# Editing a minibinder against an AbiEi antitoxin domain protein

The target was a bacterial AbiEi antitoxin C-terminal domain-containing protein, and the sequence used may represent one domain of it. Its binding site spanned helices, strands and loops, mixing nonpolar surface with charged side chains, notably arginines.

Target sequence: MADELERRDGPRWNQLYETAAAQEGHFTTAQAAEACYYPQLLAKYLKNGRFVRVRRGVYRLVHFPPGDHEDLVVIWLWADRIGVFSHETALALHQLSDALPAKAHLTLPAVWRDRRLQAPTGVTLHFADLDDADRAWSGAVQLTTPARTVVDCAASGVSPGLLKQAIDEGLHRGLFTESMVEPAREYLRSFGVGEP

Starting minibinder, 88 residues: MSERLELLYKILSGLRSGEDESYEMVQNIVLKIFMNFDDFTKRQEDILNSIYFVADEKEYYTDEELDKLIDAHIYQVKKLIEEEKANQ

The two are predicted to dock like this:
Amino acid sequence: MADELERRDGPRWNQLYETAAAQEGHFTTAQAAEACYYPQLLAKYLKNGRFVRVRRGVYRLVHFPPGDHEDLVVIWLWADRIGVFSHETALALHQLSDALPAKAHLTLPAVWRDRRLQAPTGVTLHFADLDDADRAWSGAVQLTTPARTVVDCAASGVSPGLLKQAIDEGLHRGLFTESMVEPAREYLRSFGVGEP
Amino acid sequence: MSERLELLYKILSGLRSGEDESYEMVQNIVLKIFMNFDDFTKRQEDILNSIYFVADEKEYYTDEELDKLIDAHIYQVKKLIEEEKANQ
């Protein structure tokens, strides 16, 4: 908790490094401040080339090895680690789709819908409350489970062909049961009306 | 420093309708001040750090809270400019 009573005499490099290491070399302004790297000190490390600022509020250790999902980590940190990757992005992360999404899809809690948000370029925001059972991890990023991902895609009107492929693949791999994705299967059945 | 503080004052004064780019510009100015100078009073440091954090966390404030914080910091930057000119 931020209200711990232990006194700090100066910057805590090991604390900052541990934070960054769990996040593919990235950290937020608030995380830096928790380690006593306030903006004056951040500016010095930016000037000497040891840190780089990736976007407003998000920094990277310049020499940290590249990670698999750096763009997604930056988006997740922008959302203060509350967001969950979903829809087409989670389909790709679960390898349930060969399609590369044009934008990253991030689900935020429903209460965030009313905030003054300006999503980063290349991000599509969704608003819904997710239980812990709907969440999974892929490395440093959080995403919806395979079953929830498919259900979300159906609710958002993702193309029936893409969704059918994802359902068939997920069932084949045992990632979910037919009953777990029944809403998505109902969505697909509705598109049988009007076929040539 | 005075020139950068006056730019900061101008940008803060326009933030009520500001886009994310305006808040990023506020942070850029604060960083440039910290990069180019190294003798800050505690008051100067606290004000500049506080401006940086407000711009960083703007999404977490209601519109009314954010407007009040911005107004308070506009006043503080104006005082810093006056103090800088008095010391020249």
């Amino acid at each position: 908790m931020a209200d711990e009573l232990e006194r700090r005499d100066g910057p805590r490099w090991n604390q900052l490094y541990e934070t960054a290491a769990a996040q593919e070399g990235h950290f937020t302004t608030a995380q830096a401040a928790e380690a006593c790297y306030y903006p004056q000190l951040l500016a010095k490390y930016l000037k000497n080339g040891r840190f780089v600022r990736v976007r407003r509020g998000v920094y990277r250790l310049v020499h940290f090895p590249p990670g698999d999902h750096e763009d997604l980590v930056v988006i997740w940190l922008w959302a203060d680690r509350i967001g969950v990757f979903s829809h087409e992005t989670a389909l790709a992360l679960h390898q349930l789709s060969d399609a590369l999404p044009a934008k990253a899809h991030l689900t935020l809690p429903a209460v965030w819908r009313d905030r003054r948000l300006q999503a980063p370029t290349g991000v599509t925001l969704h608003f819904a409350d997710l239980d812990d059972a709907d969440r999974a991890w892929s490395g440093a990023v959080q995403l919806t489970t395979p079953a929830r991902t498919v259900v979300d895609c159906a609710a958002s009107g993702v193309s029936p062909g893409l969704l059918k492929q994802a359902i068939d693949e997920g069932l084949h791999r045992g990632l979910f049961t037919e009953s777990m994705v029944e809403p998505a299967r109902e969505y697909l059945r509705s598109f049988g009306v009007g076929e040539p | 420093m005075s020139e950068r503080l006056e730019l900061l004052y101008k940008i803060l004064s326009g933030l009520r309708s500001g886009e994310d780019e305006s808040y990023e510009m506020v942070q850029n100015i604060v960083l440039k001040i910290f990069m180019n100078f190294d003798d800050f009073t505690k008051r100067q440091e606290d004000i500049l750090n506080s401006i940086y954090f407000v711009a960083d966390e703007k999404e977490y404030y209601t519109d009314e809270e954010l407007d009040k914080l911005i107004d308070a910091h506009i006043y503080q930057v104006k005082k810093l400019i006056e103090e800088e000119k008095a010391n020249q």

The binder initially met the target through its second and third helices, the following loop and the start of its fourth helix. All structures were predicted, and effects on binding were computed from them rather than measured. In each round, a script edited the best binder so far, called the parent.

## Round 1

Lysine in place of Leu31 and methionine in place of Asp56 greatly reduced predicted binding. In the parent, Leu31 lay against target Ala43, Leu46 and Arg53, while Asp56 hydrogen-bonded to target Thr29, Arg56 and Gly57. The variant could not be placed reliably on the target, leaving its contacts unknown. Burying a charge and removing a hydrogen-bonding side chain were both plausible costs. The parent was kept.

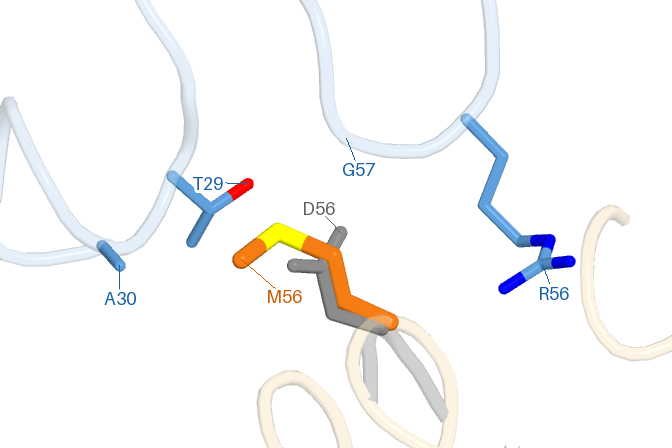
Methionine (orange) in place of Asp56 (gray), with the variant overlaid on the parent's pose near target Thr29, Arg56 and Gly57 (blue). The close-ups each come from a single predicted structure, whose polar contacts are dashed; the text counts only contacts that most of the models share.

## Round 2

Lysine in place of Asn28 and glutamine in place of Lys58 left predicted binding about the same. Lys28 lost the asparagine's hydrogen bond to target Arg53. Gln58 removed a positive charge beside target Arg56 but only grazed that residue. A lost bond and relieved repulsion may have cancelled, or neither may have mattered much. Neither edit was retained.

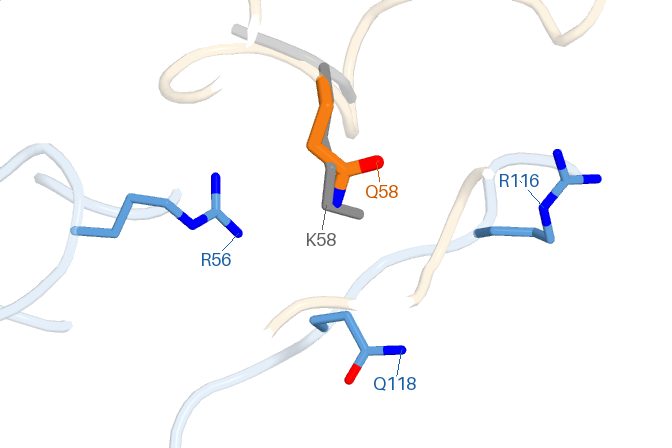
Glutamine in place of Lys58, with target Arg56, Arg116 and Gln118.

## Round 3

With valine in place of Phe34, the modelled interaction became much weaker. The ring had reached from the second helix across target Pro39, Gln40 and Ala43, whereas valine reached only Gln40. Neighbouring binder Met35 also lost its hold on target Lys47. New bonds to target Arg115 and Arg116 did not compensate, suggesting that coverage of this helical patch mattered. Phe34 stayed.

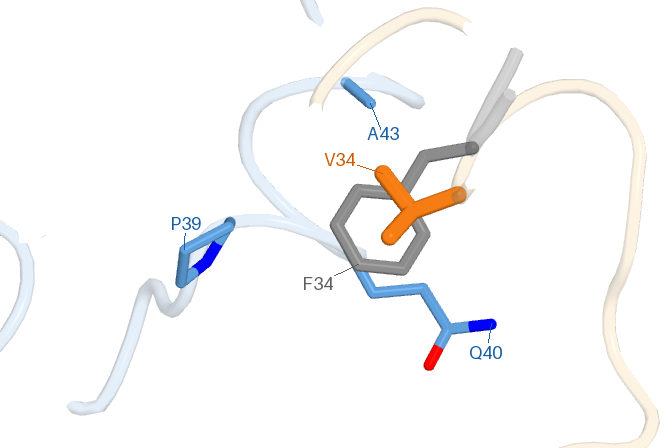
Valine in place of Phe34, facing target Pro39, Gln40 and Ala43.

## Round 4

Phenylalanine in place of Tyr23 was roughly level with the parent by the score. Either ring on the second helix only brushed target Arg56, so the hydroxyl apparently contributed little in this pose. Tyrosine was kept.

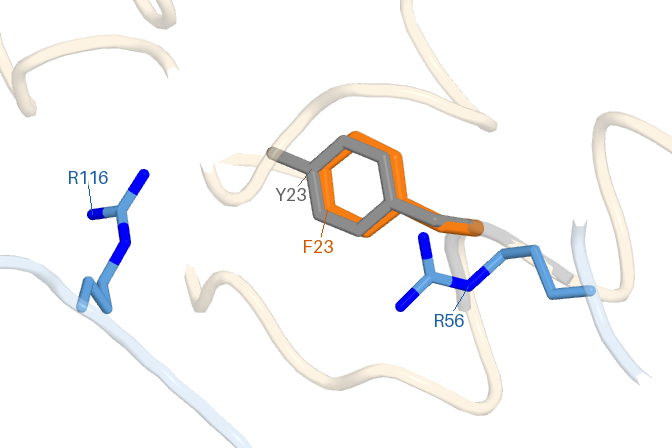
Phenylalanine in place of Tyr23, with target Arg56 and Arg116.

## Round 5

Aspartate in place of Asn28 and tyrosine in place of Phe53 improved predicted binding. On the second helix, Asp28 turned a hydrogen bond with target Arg53 into a salt bridge. On the third, Tyr53 still rested on target Thr29 and Pro39 but no longer on Ala33. Pairing opposite charges was a plausible source of the gain, although neither edit was tested alone. Both were carried into the new parent.

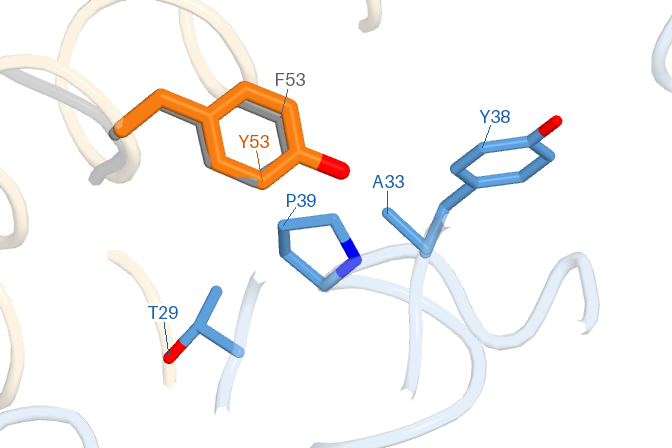
Tyrosine in place of Phe53, among target Thr29, Ala33, Tyr38 and Pro39.

## Round 6

Predicted binding was essentially unchanged by glutamine in place of Met35. Methionine had touched target Ala43, Leu46 and Lys47. Glutamine gave up Leu46 but kept the other two and added a hydrogen bond to the Ala43 backbone. A neutral side chain of similar length seemed an adequate substitute, but the edit was not adopted.

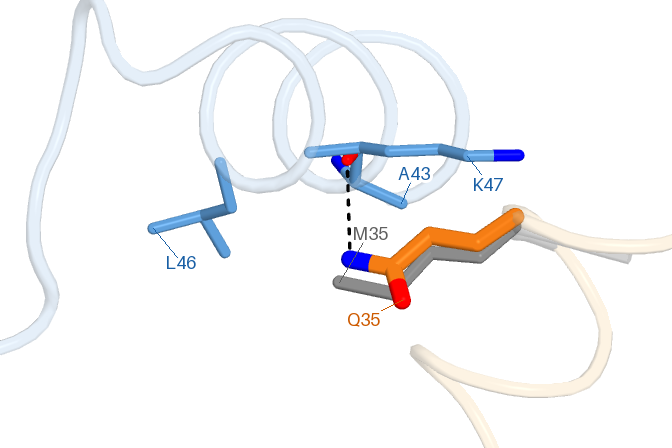
Glutamine in place of Met35, beside target Ala43, Leu46 and Lys47.

## Round 7

Glutamate in place of Asp71 was expected neither to help nor to hurt. This fourth-helix position had no consistent contact with the target in either form, and the edit preserved its charge. The parent remained as it was.

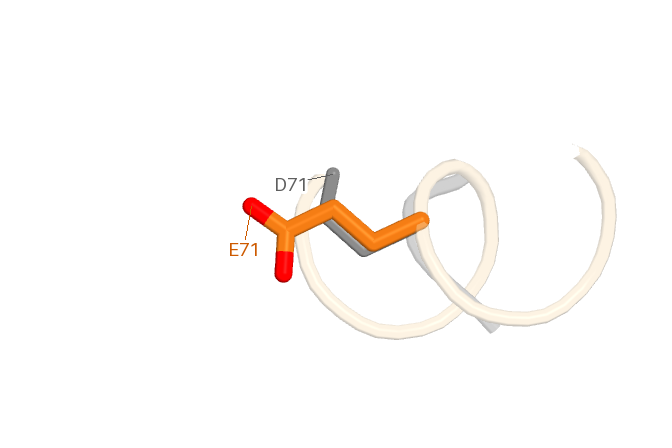
Glutamate in place of Asp71, with no target residue near enough to draw.

## Round 8

Threonine in place of Tyr52 and tryptophan in place of Asp56 made the design far less likely to bind, by the model. Both positions lay on the third helix. Thr52 still touched target Pro39 but lost the tyrosine's packing on target Thr29 and its hydrogen bond to target Tyr59. Trp56 spread over target Thr29, Arg56, Gly57 and Val58 without making the aspartate's hydrogen bonds. Added bulk apparently could not replace those interactions, though the cost could not be divided between the edits. Both were dropped.

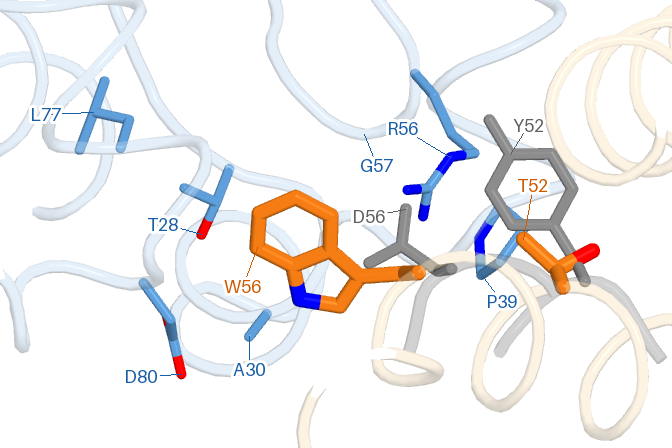
Tryptophan in place of Asp56 and threonine in place of Tyr52, with target residues including Pro39, Arg56 and Gly57.

## Round 9

With aspartate in place of Asn49 and glutamate in place of Tyr60, the modelled interaction held about steady. Asp49 lay against target Pro39 as asparagine had. In the binder's loop, Tyr60 had hydrogen-bonded to target Asp80 and touched Trp112, while Glu60 merely put a like charge near Asp80. The contacts did not clearly explain why this was tolerated. Neither edit was kept.

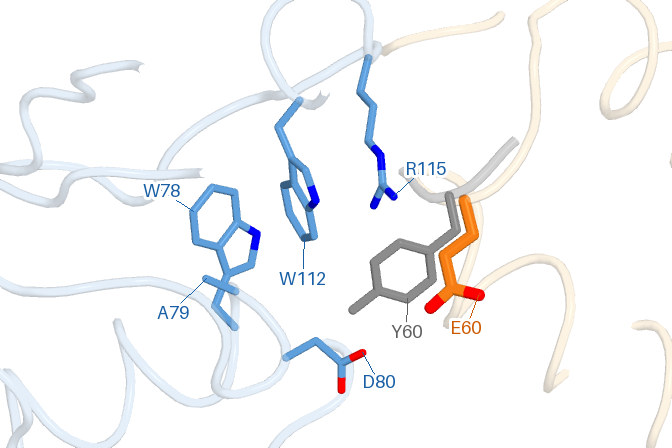
Glutamate in place of Tyr60, near target Trp78, Asp80 and Trp112.

## Round 10

Leucine in place of Phe34 and glutamate in place of Lys58 were together inferior by the score. Leucine preserved the contacts with target Pro39 and Gln40. Glu58 replaced repulsion with salt bridges to target Arg56 and Arg116, but binder Asp56 and Glu59 lost bonds to Arg56 as Glu59 found other partners. Either the smaller side chain at position 34 or the rearranged loop contacts could have outweighed the new bridges. The parent stood.

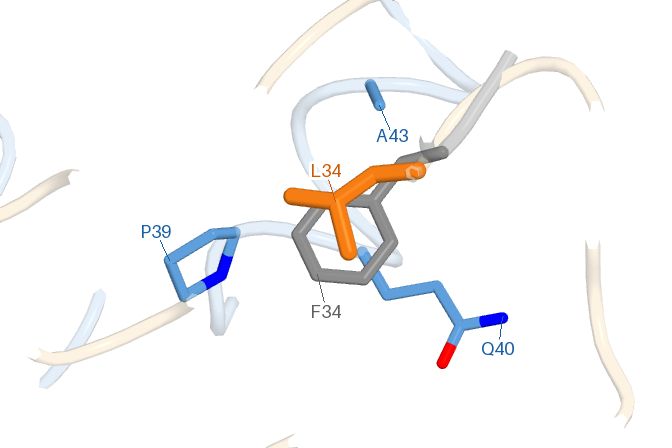
Leucine in place of Phe34, facing target Pro39, Gln40 and Ala43.

## Round 11

Aspartate in place of Tyr60 made no appreciable difference to predicted binding. As in round 9, the ring's contacts with target Asp80 and Trp112 gave way to an acid close to Asp80. The repeated result suggested that Tyr60 contributed little despite lying at the interface. The edit was not carried forward.

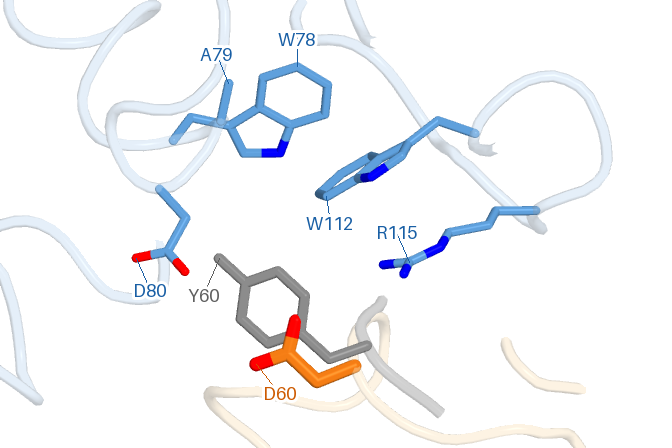
Aspartate in place of Tyr60, near target Asp80, Trp112 and Arg115.

## Round 12

With methionine in place of Glu59, the modelled interaction became stronger. The loop glutamate had formed a salt bridge with target Arg56 and touched Leu117. Methionine gave up the bridge and settled among target Leu108, Trp112, Arg115 and Leu117, keeping the backbone hydrogen bond to Arg115. Farther away, binder Arg16 and Gly18 gained backbone bonds to target Arg116 and Gln118, respectively, while binder Asp56 lost two hydrogen bonds. Filling a largely nonpolar pocket probably repaid the polar losses. This variant became the parent.

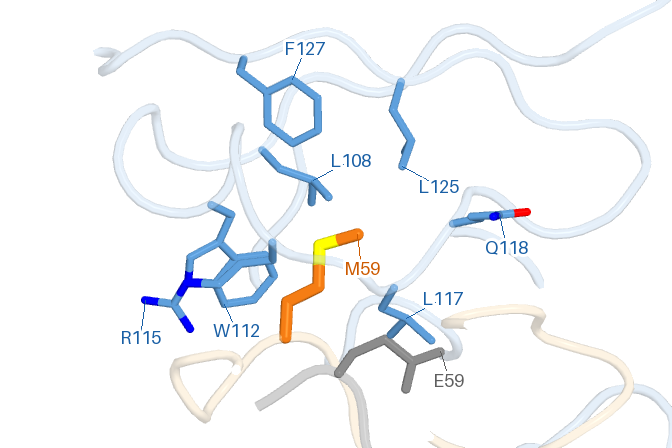
Methionine in place of Glu59, among target Leu108, Trp112, Arg115 and Leu117.

## Round 13

Leucine in place of Phe34 and glutamine in place of Asp56 sharply reduced predicted binding. Local contacts did little to explain it: Leu34 still met target Pro39 and Gln40, and Gln56 still hydrogen-bonded to target Thr29. Elsewhere, binder Tyr23 lost its packing on target Arg56 and Leu117. Leu34 had now appeared in two inferior variants, but never alone, so its part remained uncertain. Both edits were discarded.

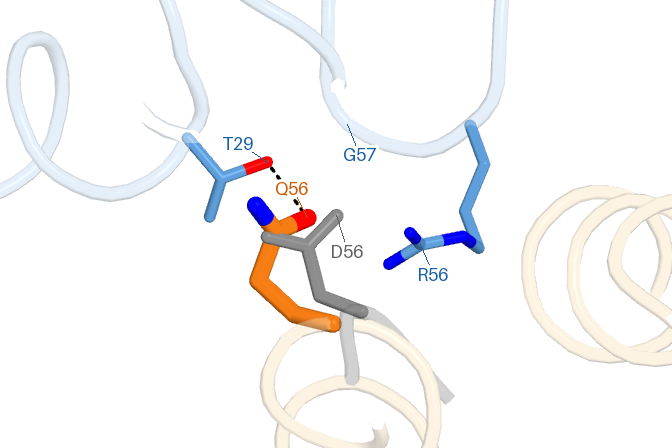
Glutamine in place of Asp56, beside target Thr29, Arg56 and Gly57.

## Round 14

Aspartate in place of Met35 was expected to hurt binding severely. It formed a salt bridge with target Lys47 but abandoned the methionine's packing on target Ala43 and Leu46. Since glutamine had been tolerated in an earlier parent, polarity alone was an unlikely cause. Aspartate was probably too short, or its charge too costly beside the nonpolar patch. Met35 was retained.

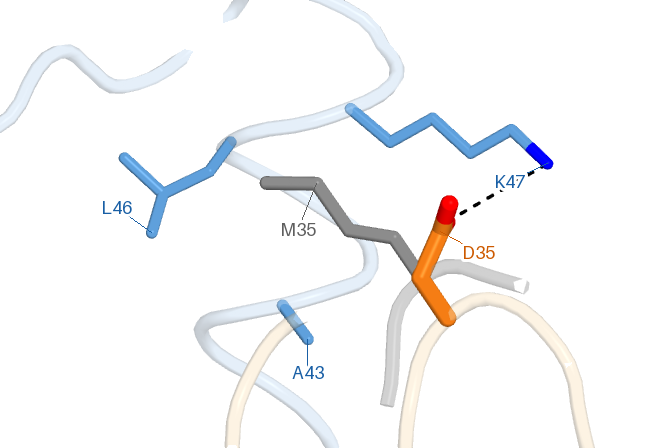
Aspartate in place of Met35, beside target Ala43, Leu46 and Lys47.

## Round 15

Glycine in place of Asp20 left the design less likely to bind, by the model. From the start of the second helix, aspartate had formed a salt bridge with target Arg56 and touched Pro120. Glycine made no lasting contact, and nearby binder Arg16 and Gly18 lost their backbone bonds to the target. The acid may have anchored this stretch, with glycine's flexibility adding to the loss. The edit was rejected.

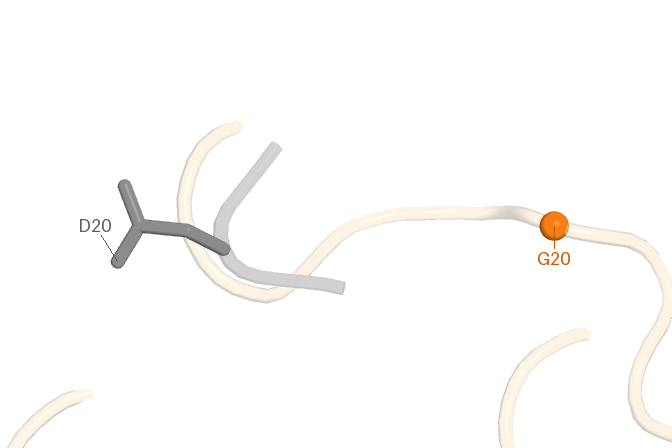
Glycine in place of Asp20, with the parent overlaid on the new pose and no target residue near enough to draw.

## Round 16

Aspartate in place of Glu21 and arginine in place of Met59 gave a design far inferior by the score. Binder position 21 only skimmed the target before and after. Arg59 kept contact with target Trp112 and Leu117 and bonded to the backbone of target Trp78, but lost the packing on target Leu108 and Arg115. A positive charge in a nonpolar pocket bordered by arginine seemed the likelier cause, though it was not isolated. Neither edit went forward.

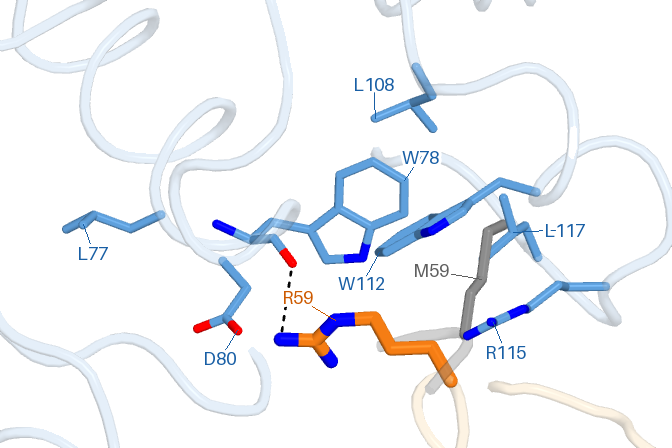
Arginine in place of Met59, among target Trp78, Leu108, Trp112 and Leu117.

## Round 17

With serine in place of Tyr23 and leucine in place of Asp63, the modelled interaction became far weaker. In this parent, Tyr23 lay against target Arg56 and Leu117, whereas serine offered only a hydrogen bond to Arg56. On the fourth helix, Leu63 still touched target Arg116 but lost the aspartate's hydrogen bond to its backbone. The backbone bonds from binder Arg16 and Gly18 also disappeared. Either edit could have loosened the grip on this target loop, and both were dropped.

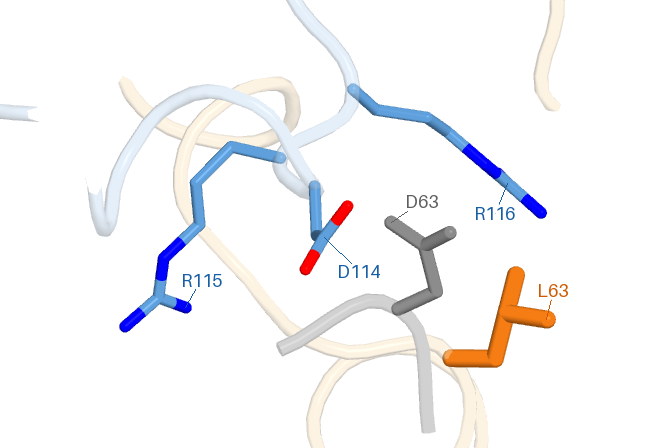
Leucine in place of Asp63, near target Asp114, Arg115 and Arg116.

## The final design

The best design came from round 12 and was far superior to the start by the score, with a confidently predicted interface. It carried aspartate in place of Asn28, tyrosine in place of Phe53 and methionine in place of Glu59.

Final sequence: MSERLELLYKILSGLRSGEDESYEMVQDIVLKIFMNFDDFTKRQEDILNSIYYVADEKMYYTDEELDKLIDAHIYQVKKLIEEEKANQ

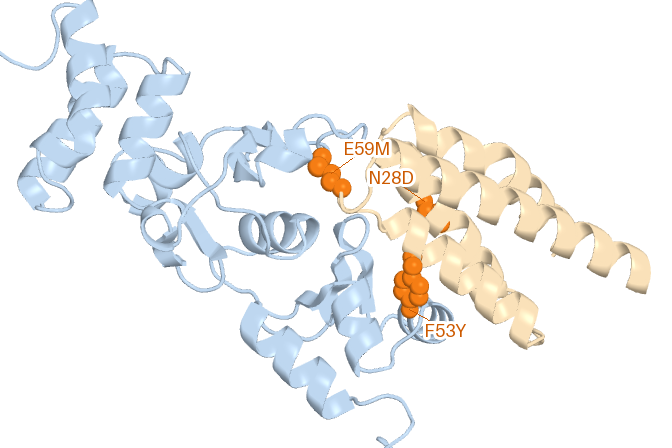
The whole final complex, with the target pale blue, the binder pale orange and the side chains that differ from the start as orange spheres.

## What this target wants from a binder

The predictions favored nonpolar coverage of two regions. On the target helix bearing Pro39, Ala43 and Leu46, binder Leu31, Phe34 and Met35 supplied it. Position 34 did best with a large ring, and position 35 with a long, neutral side chain. In the pocket lined by target Leu108, Trp112 and Leu117, a flexible hydrophobic residue at binder position 59 was preferred even at the price of a salt bridge.

Around these regions, the favored design set binder Asp20 against target Arg56, binder Asp28 against target Arg53, and binder Asp63 against target Arg116. Binder Tyr52, Tyr53 and Asp56 gathered around target Thr29, and binder Tyr23 covered target Arg56 and Leu117. Of these, only Asp20 had its value shown by a single edit. Binder positions 49, 60 and 71 tolerated the acids tried.

The predictions argued against small side chains at binder positions 20 and 34, against aspartate at 35 and against charge at 59. Every variant replacing binder Asp56 also fared much worse, although each carried a second edit. New salt bridges were no guarantee of stronger predicted binding when existing packing or hydrogen bonds were lost along the way.